Design review of a minibinder against the toxin RelE

The starting design was a 68-residue helical minibinder directed at RelE, an addiction module toxin from Bacillota.

Target sequence: MTRAFIQTAEFSRNWDRLGFDDEDLRLLELDIMKHPDKYPVMQGTGGLRKARVALENKGKSGGARVCYVDFVFAETVYLITVFGKKEKANLSKEERNNIKKVIEALKKSLGGE

Starting design: MSRREYTPEERAAIRRAGRELLRERGFVEISNARTDEQYAELFERFLRHLGPGARRRFAELYEAALRQ

Computed backbone of the complex, before any changes:
């Protein structure tokens, strides 16, 4: 099922900063659409998933983590943020709580019929 | 927006208006649309979920984009 993929400004900035391009993004989007349950939901976030993406082709190691939410009912994925594994091991409890609030607001906006 | 066939000028206006609506809401773009046709298809589905206020705002932005 085709999804609309919508980027936050944070995702867009970090994607560029990490050296990824439009083709890298296309491959990620296809992977998510092909395998919607591949990446588990992070506990305490209300739906945020973390996908692993290689950085080896960019002259870096450790990989990157893409944080996104898939609203299946609305056929929409929000690309929330991305970070290198070496920059950040994981999201803090405070970050997870803040993202949960964002996801709840996004879900409400998509159900605003 | 009905599912009628759009002209290329109309599709370009949909992309411009859709980008502006997303920008007003703190977002950047629908990133997986490769053509204006695909953008129109994806954005129309997305817009249906946003509610009547968003649909009205899009209509305003679309009319403005057509005049450009």
């Amino acid at each position: 099922m085709t999804r609309a993929f919508i980027q936050t400004a944070e995702f867009s900035r970090n994607w560029d900063r990490l050296g990824f391009d439009d083709e890298d993004l296309r491959l990620l989007e296809l992977d998510i659409m092909k395998h919607p349950d591949k990446y588990p939901v992070m506990q305490g976030t209300g739906g945020l998933r973390k996908a692993r993406v290689a950085l080896e082709n960019k002259g870096k190691s450790g990989g990157a983590r893409v944080c996104y939410v898939d609203f299946v009912f609305a056929e929409t994925v929000y690309l929330i943020t991305v970070f290198g594994k070496k920059e950040k091991a994981n999201l803090s409890k405070e970050e997870r709580n803040n993202i949960k609030k964002v996801i709840e607001a996004l879900k409400k906006s998509l159900g605003g019929e | 927006m009905s599912r009628r066939e759009y002209t290329p000028e109309e599709r370009a206006a949909i992309r411009r208006a859709g980008r502006e609506l997303l920008r007003e809401r703190g977002f950047v773009e629908i990133s997986n649309a490769r053509t204006d046709e695909q953008y129109a298809e994806l954005f129309e589905r997305f817009l249906r979920h946003l509610g009547p206020g968003a649909r009205r705002r899009f209509a305003e932005l679309y009319e403005a984009a057509l005049r450009q």

A binder loop ran along the target strand containing Phe5, Ile6 and Gln7, pairing with its backbone. Beside it, the binder's second helix covered target Ala4, Ala74, Glu75, Thr76 and Leu110. All structures and binding effects described here are computed predictions, and none was measured. Each candidate changed the binder in the current lead, initially the starting design, and was compared with that lead.

The first candidate combined R34K and L42A. Binder Arg34 had lain against the like-charged target Arg26, and Leu42 against target Ala4. The modelled interface deteriorated sharply. Lys34 found no steady partner, and Ala42 only grazed target Met1 and Ala4. Lost hydrophobic bulk at 42 is a plausible cause, though neither change was tested alone.

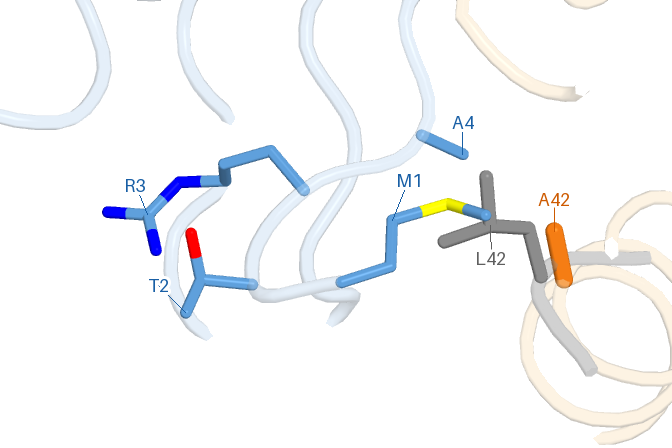
L42A beside target Met1 and Ala4, with the old side chain gray, the new one orange and target residues blue. Throughout, dashed lines are the polar contacts of just the one model drawn; some don't hold up in repeat predictions, and the text doesn't count them.

S31V came with P52N. In the binder loop, Ser31 had hydrogen-bonded to the backbone of target Phe5 and to target Glu29, while Pro52 in the third helix hardly reached target Glu113. This candidate was predicted to bind far more weakly. It could not be placed with confidence, so blaming the lost serine hydroxyl is only a guess.

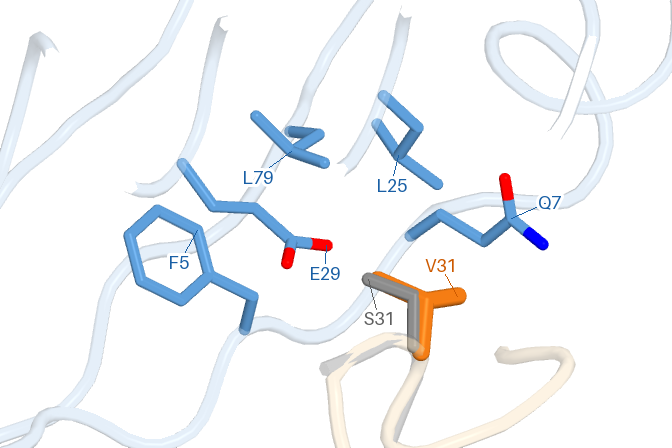
S31V with target Phe5, Gln7 and Glu29.

H49G removed a second-helix side chain that had rested on target Ala74 and Leu110. Predicted binding weakened. Gly49 merely brushed the target around Leu110, and binder Phe46 lost contact with target Thr76 and Leu110. Glycine probably left this patch uncovered and may have loosened the helix.

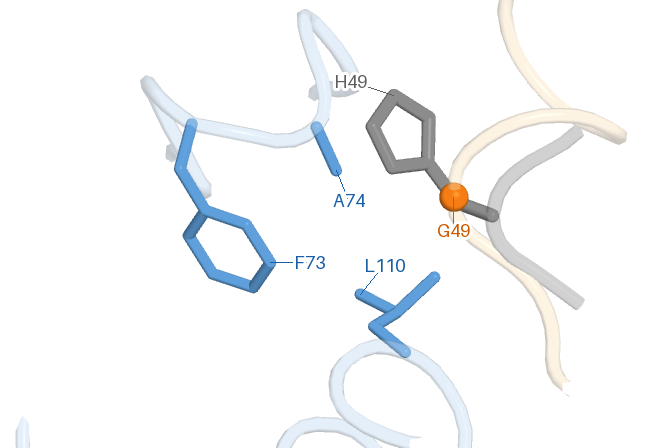
H49G with target Phe73, Ala74 and Leu110.

F46W enlarged the aromatic residue that had met target Ile6, Thr76 and Leu110. The modelled interface improved, and this became the current lead. Trp46 still lay against Ile6 and now hydrogen-bonded to target Tyr78, while binder Arg45 gained a bond to the backbone of target Thr2. The indole likely suited this spot by combining a broad hydrophobic face with a hydrogen-bond donor.

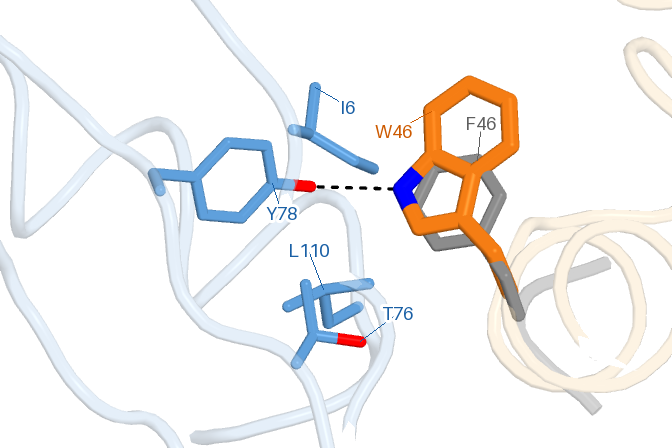
F46W with target Ile6, Thr76, Tyr78 and Leu110.

L50N altered a second-helix leucine that had only skimmed target Ser109 and Leu110. The candidate was predicted to bind more weakly. Asn50 was just as marginal, near target Tyr78 and Ser109, so the contacts do not explain the loss. Leucine may have helped support the binder's own fold.

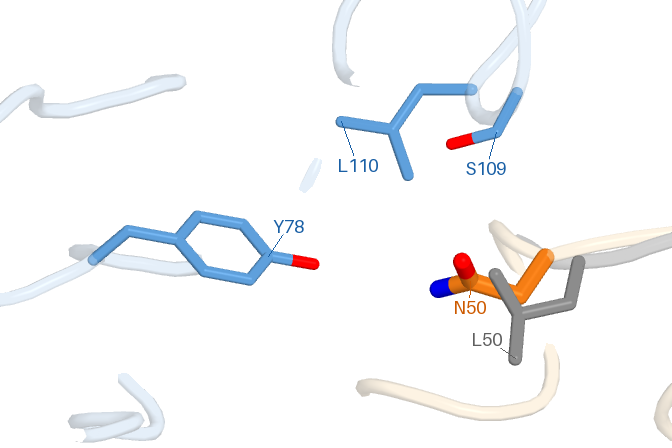
L50N with target Tyr78, Ser109 and Leu110.

N32H replaced the loop asparagine that had touched target Phe5 and hydrogen-bonded to the backbone of target Arg3 and Phe5. A large deterioration followed in the modelled interface. His32 contacted target Phe5 and Met33 and bonded to target Glu29, but the bonds to the strand were gone, as was one from binder Ser31. The small amide apparently fitted the strand edge in a way the ring could not.

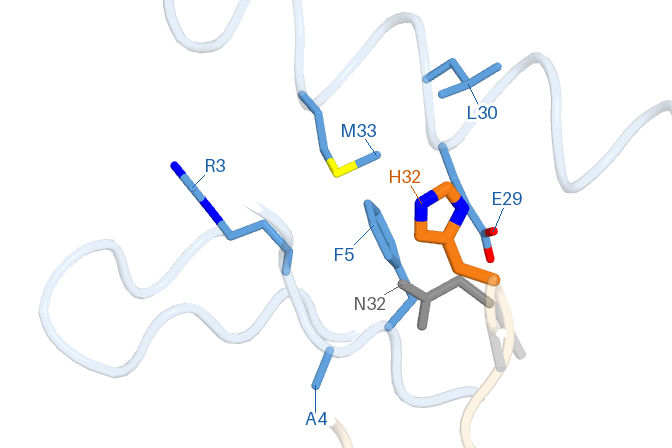
N32H with target Arg3, Phe5, Glu29 and Met33.

A40V and L42M were made together in the second helix, where Ala40 had no steady target contact and Leu42 met target Ala4. The pair was predicted to bind more tightly and was carried forward. Val40 stayed clear of the target, Met42 reached target Thr2 as well as Ala4, and binder His49 picked up target Phe73. Methionine's flexible reach may have helped, but an indirect contribution from valine cannot be excluded.

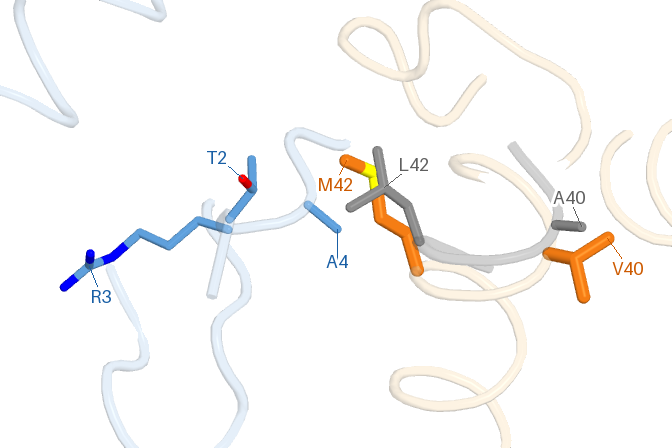
L42M and A40V with target Thr2 and Ala4.

R45D reversed the charge of an arginine that had formed a salt bridge with target Glu75, touched target Met1 and bonded to the Thr2 backbone. The modelled interface deteriorated. Asp45 sat close to Glu75, probably turning attraction into repulsion, and binder His49 lost target Phe73.

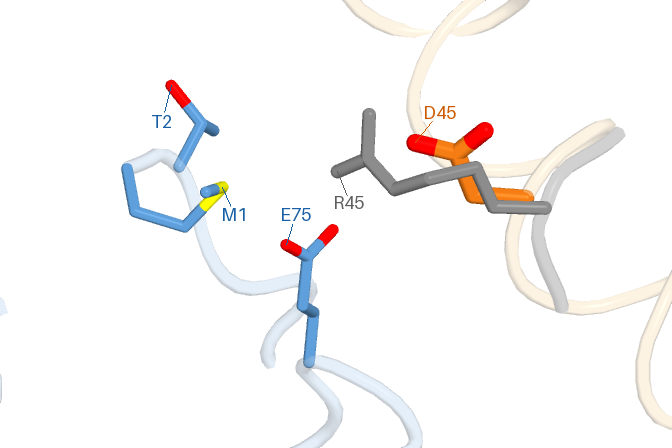
R45D with target Met1, Thr2 and Glu75.

F27M was paired with M42F. Loop residue Phe27 had covered target Ile6, Thr8, Tyr78 and Leu106, and Met42 had met target Thr2 and Ala4. Predicted binding was essentially unchanged, and the current lead stayed. Met27 kept all but Leu106, while Phe42 took over the methionine's contacts. Both positions seemed tolerant of other sizeable hydrophobic residues, unless opposing effects cancelled.

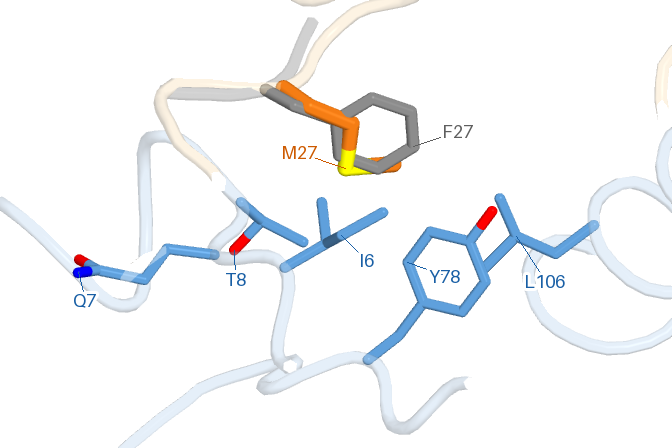
F27M with target Ile6, Thr8, Tyr78 and Leu106.

The next candidate carried R25F and N32Y. Arg25, in the first helix, had scarcely touched target Ser109, whereas Asn32 bonded to the target strand at Arg3 and Phe5. Much weaker binding was predicted. Phe25 remained peripheral, and Tyr32 leaned on target Phe5, Glu29 and Met33 without the backbone bonds. The resemblance to N32H points to position 32, although the pairing leaves that unproven.

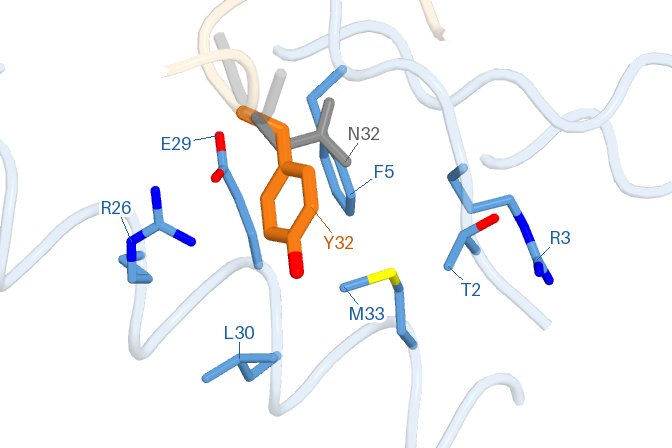
N32Y with target Arg3, Phe5, Glu29 and Met33.

G26L accompanied H49S. Loop residue Gly26 had glanced off target Thr8 and Ala9, and His49 had covered target Phe73, Ala74 and Leu110, bonding to the Leu110 backbone. The modelled interface deteriorated severely, and no reliable pose emerged. Leucine might have strained a turn suited to glycine, or serine might have been too small to replace the ring.

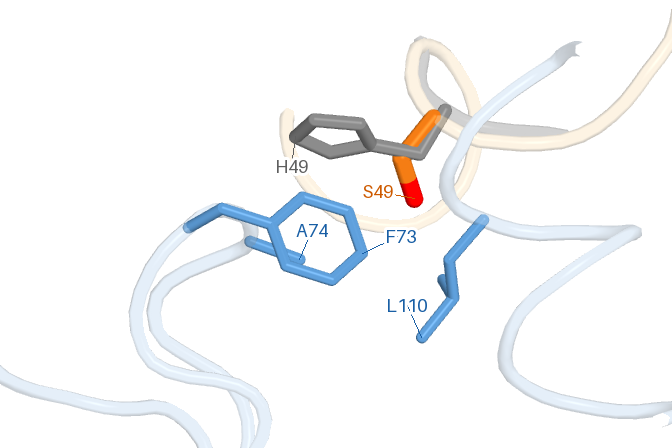
H49S with target Phe73, Ala74 and Leu110.

L50D put a charge in place of Leu50, which in the current lead rested against target Ser109. This was predicted to bind far more weakly. Asp50 did hydrogen-bond to Ser109, but binder His49 lost target Phe73. As with asparagine, a short polar residue seemed a poor substitute for leucine, and partly burying a charge may have added to the cost.

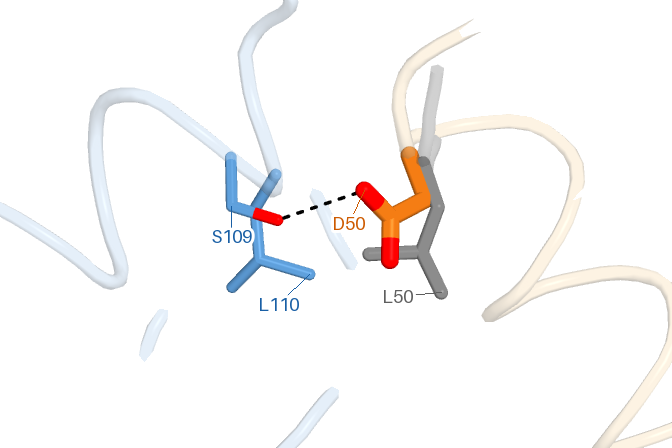
L50D with target Ser109 and Leu110.

F27L and E29D both fell in the loop. Phe27 had contacted target Ile6, Thr8, Tyr78 and Leu106, and binder Glu29 had paired backbone to backbone with target Gln7. The modelled interface improved, giving a new lead. Leu27 kept all but Leu106, Asp29 barely met the strand, and binder Val28 gained contact with Gln7. These contacts do not clearly explain the gain, and neither change can take the credit alone.

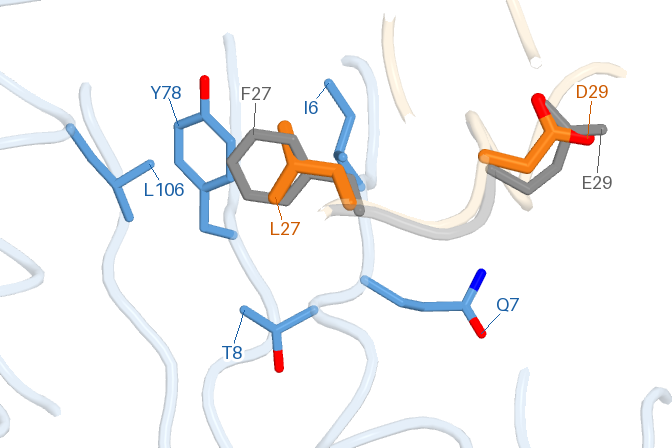
F27L and E29D with target Ile6, Gln7, Thr8 and Tyr78.

D29L was tried with N32Y. Binder Asp29 had only grazed target Phe5, Ile6 and Gln7, while Asn32 still bonded to the Arg3 and Phe5 backbone. Predicted binding fell steeply. Leu29 restored backbone pairing with Gln7, but Tyr32 gave up the strand for target Glu29 and Met33, and binder His49 lost target Phe73 and Gly112. Losing the asparagine was again the likeliest cause.

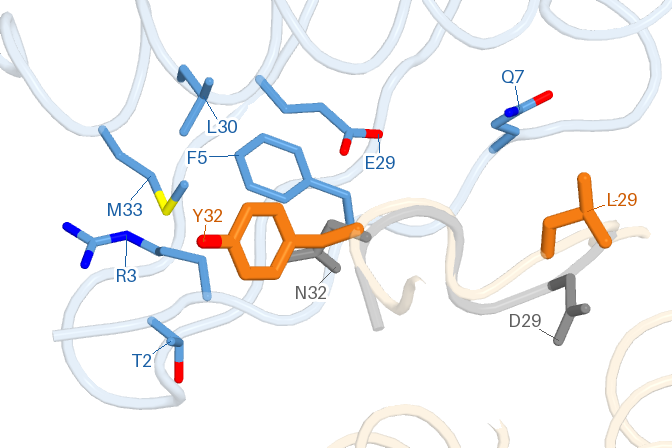
N32Y and D29L with target Phe5, Gln7, Glu29 and Met33.

I30Q exchanged a loop isoleucine lying against target Ile6 for a polar residue. The modelled interface deteriorated greatly. Gln30 met target Gln7 and Leu25 instead, and binder Ser31 lost its bonds to target Phe5 and Glu29, despite a new salt bridge from binder Arg34 to that glutamate. Isoleucine had probably held the loop in position along the strand.

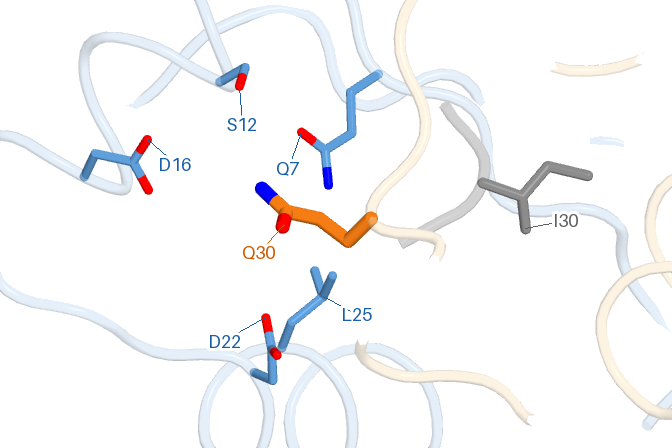
I30Q with target Gln7 and Leu25, the old binder laid onto the new pose.

N32D and R45Y replaced the asparagine bonded to the target Arg3 and Phe5 backbone and the arginine bridging to target Glu75. The candidate was predicted to bind far more weakly, and its placement was uncertain. Aspartate lacks asparagine's donor group and tyrosine lacks arginine's charge, so either could have been responsible.

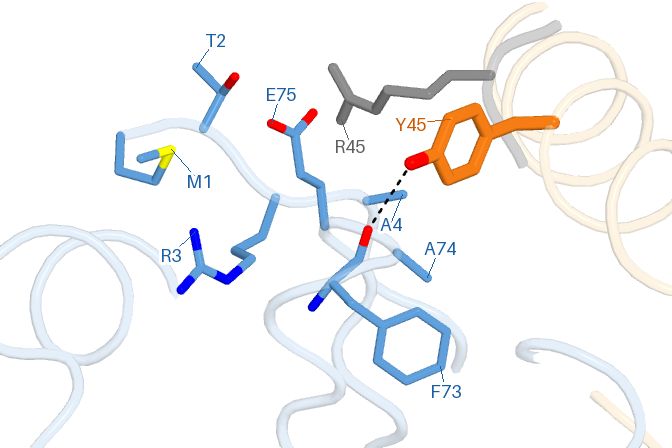
R45Y with target Thr2, Ala74 and Glu75.

S31G stripped the side chain from the serine bonded to target Phe5 and Glu29. The result was a large loss in predicted binding. Gly31 kept the backbone pairing with Phe5 but lost the side-chain bonds, and a new salt bridge between binder Arg34 and target Glu29 did not compensate. The hydroxyl probably mattered, as the valine candidate had hinted, though added flexibility could also have hurt.

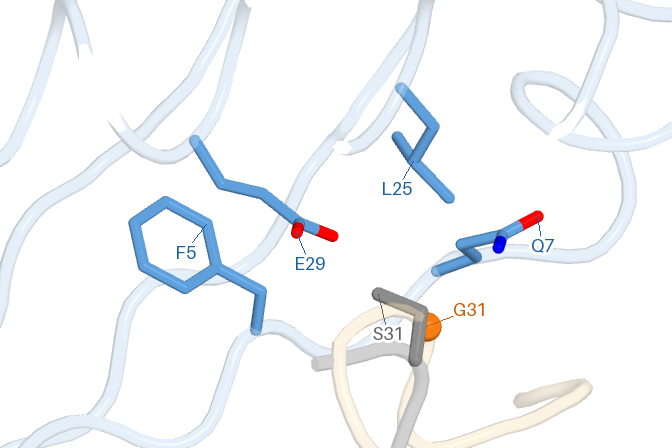
S31G with target Phe5, Gln7 and Glu29.

D29S changed the binder aspartate that lightly touched target Phe5, Ile6 and Gln7. The modelled interface was about as good as before, and the change was not kept. Ser29 paired with the Gln7 backbone and binder Gly26 with that of target Ala9, while binder Val28 lost its packing against Gln7. The negative charge here appeared dispensable.

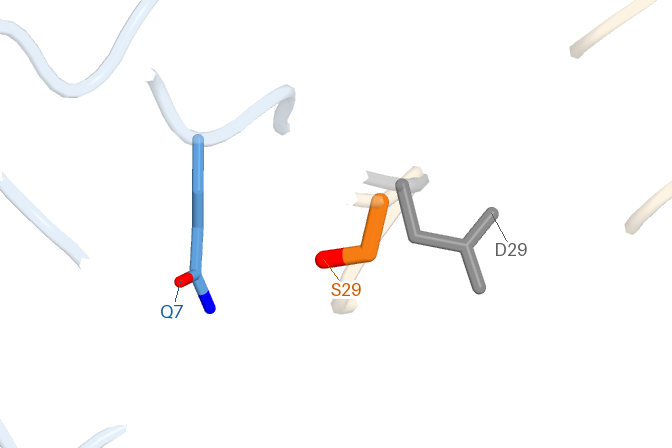
D29S with target Gln7.

The best design overall was the F27L and E29D candidate, which also carried A40V, L42M and F46W. It had a confidently modelled interface and was predicted to bind far more tightly than the start.

Final design: MSRREYTPEERAAIRRAGRELLRERGLVDISNARTDEQYVEMFERWLRHLGPGARRRFAELYEAALRQ

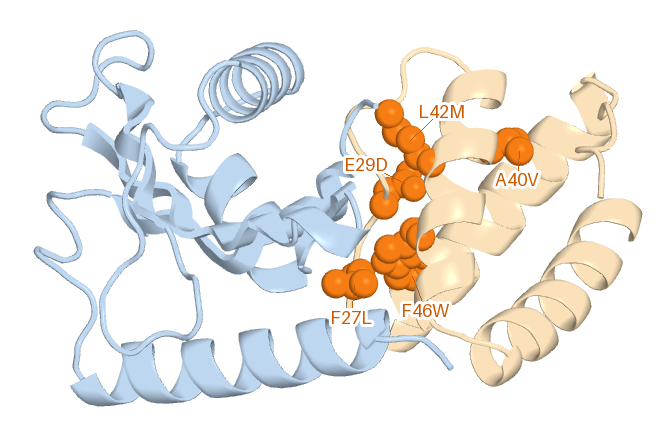
The final complex, with the target pale blue, the binder pale orange and side chains that differ from the start as orange spheres.

The predictions favor a binder loop that follows the target strand from Arg3 to Gln7, with backbone pairing from Val28 and Ser31. Binder Ser31 and Asn32 supplied small, polar side chains that bonded to the strand edge, and every candidate replacing either was predicted to bind far more weakly. Target Ile6 appears to want hydrophobic cover from binder Leu22, Leu27, Ile30 and Trp46, with the tryptophan also bonding to target Tyr78. Position 27 need not be aromatic, and position 29 accepted serine as readily as aspartate.

Along the binder's second helix, the predictions favor a sizeable hydrophobic residue at 42 over target Ala4, arginine at 45 opposite target Glu75, histidine at 49 against target Phe73, Ala74 and Leu110, and leucine at 50. They argue against rings at 32, glycine at 31 or 49, an acid at 45, and polar replacements at 30 or 50, even where the substitute finds a new contact.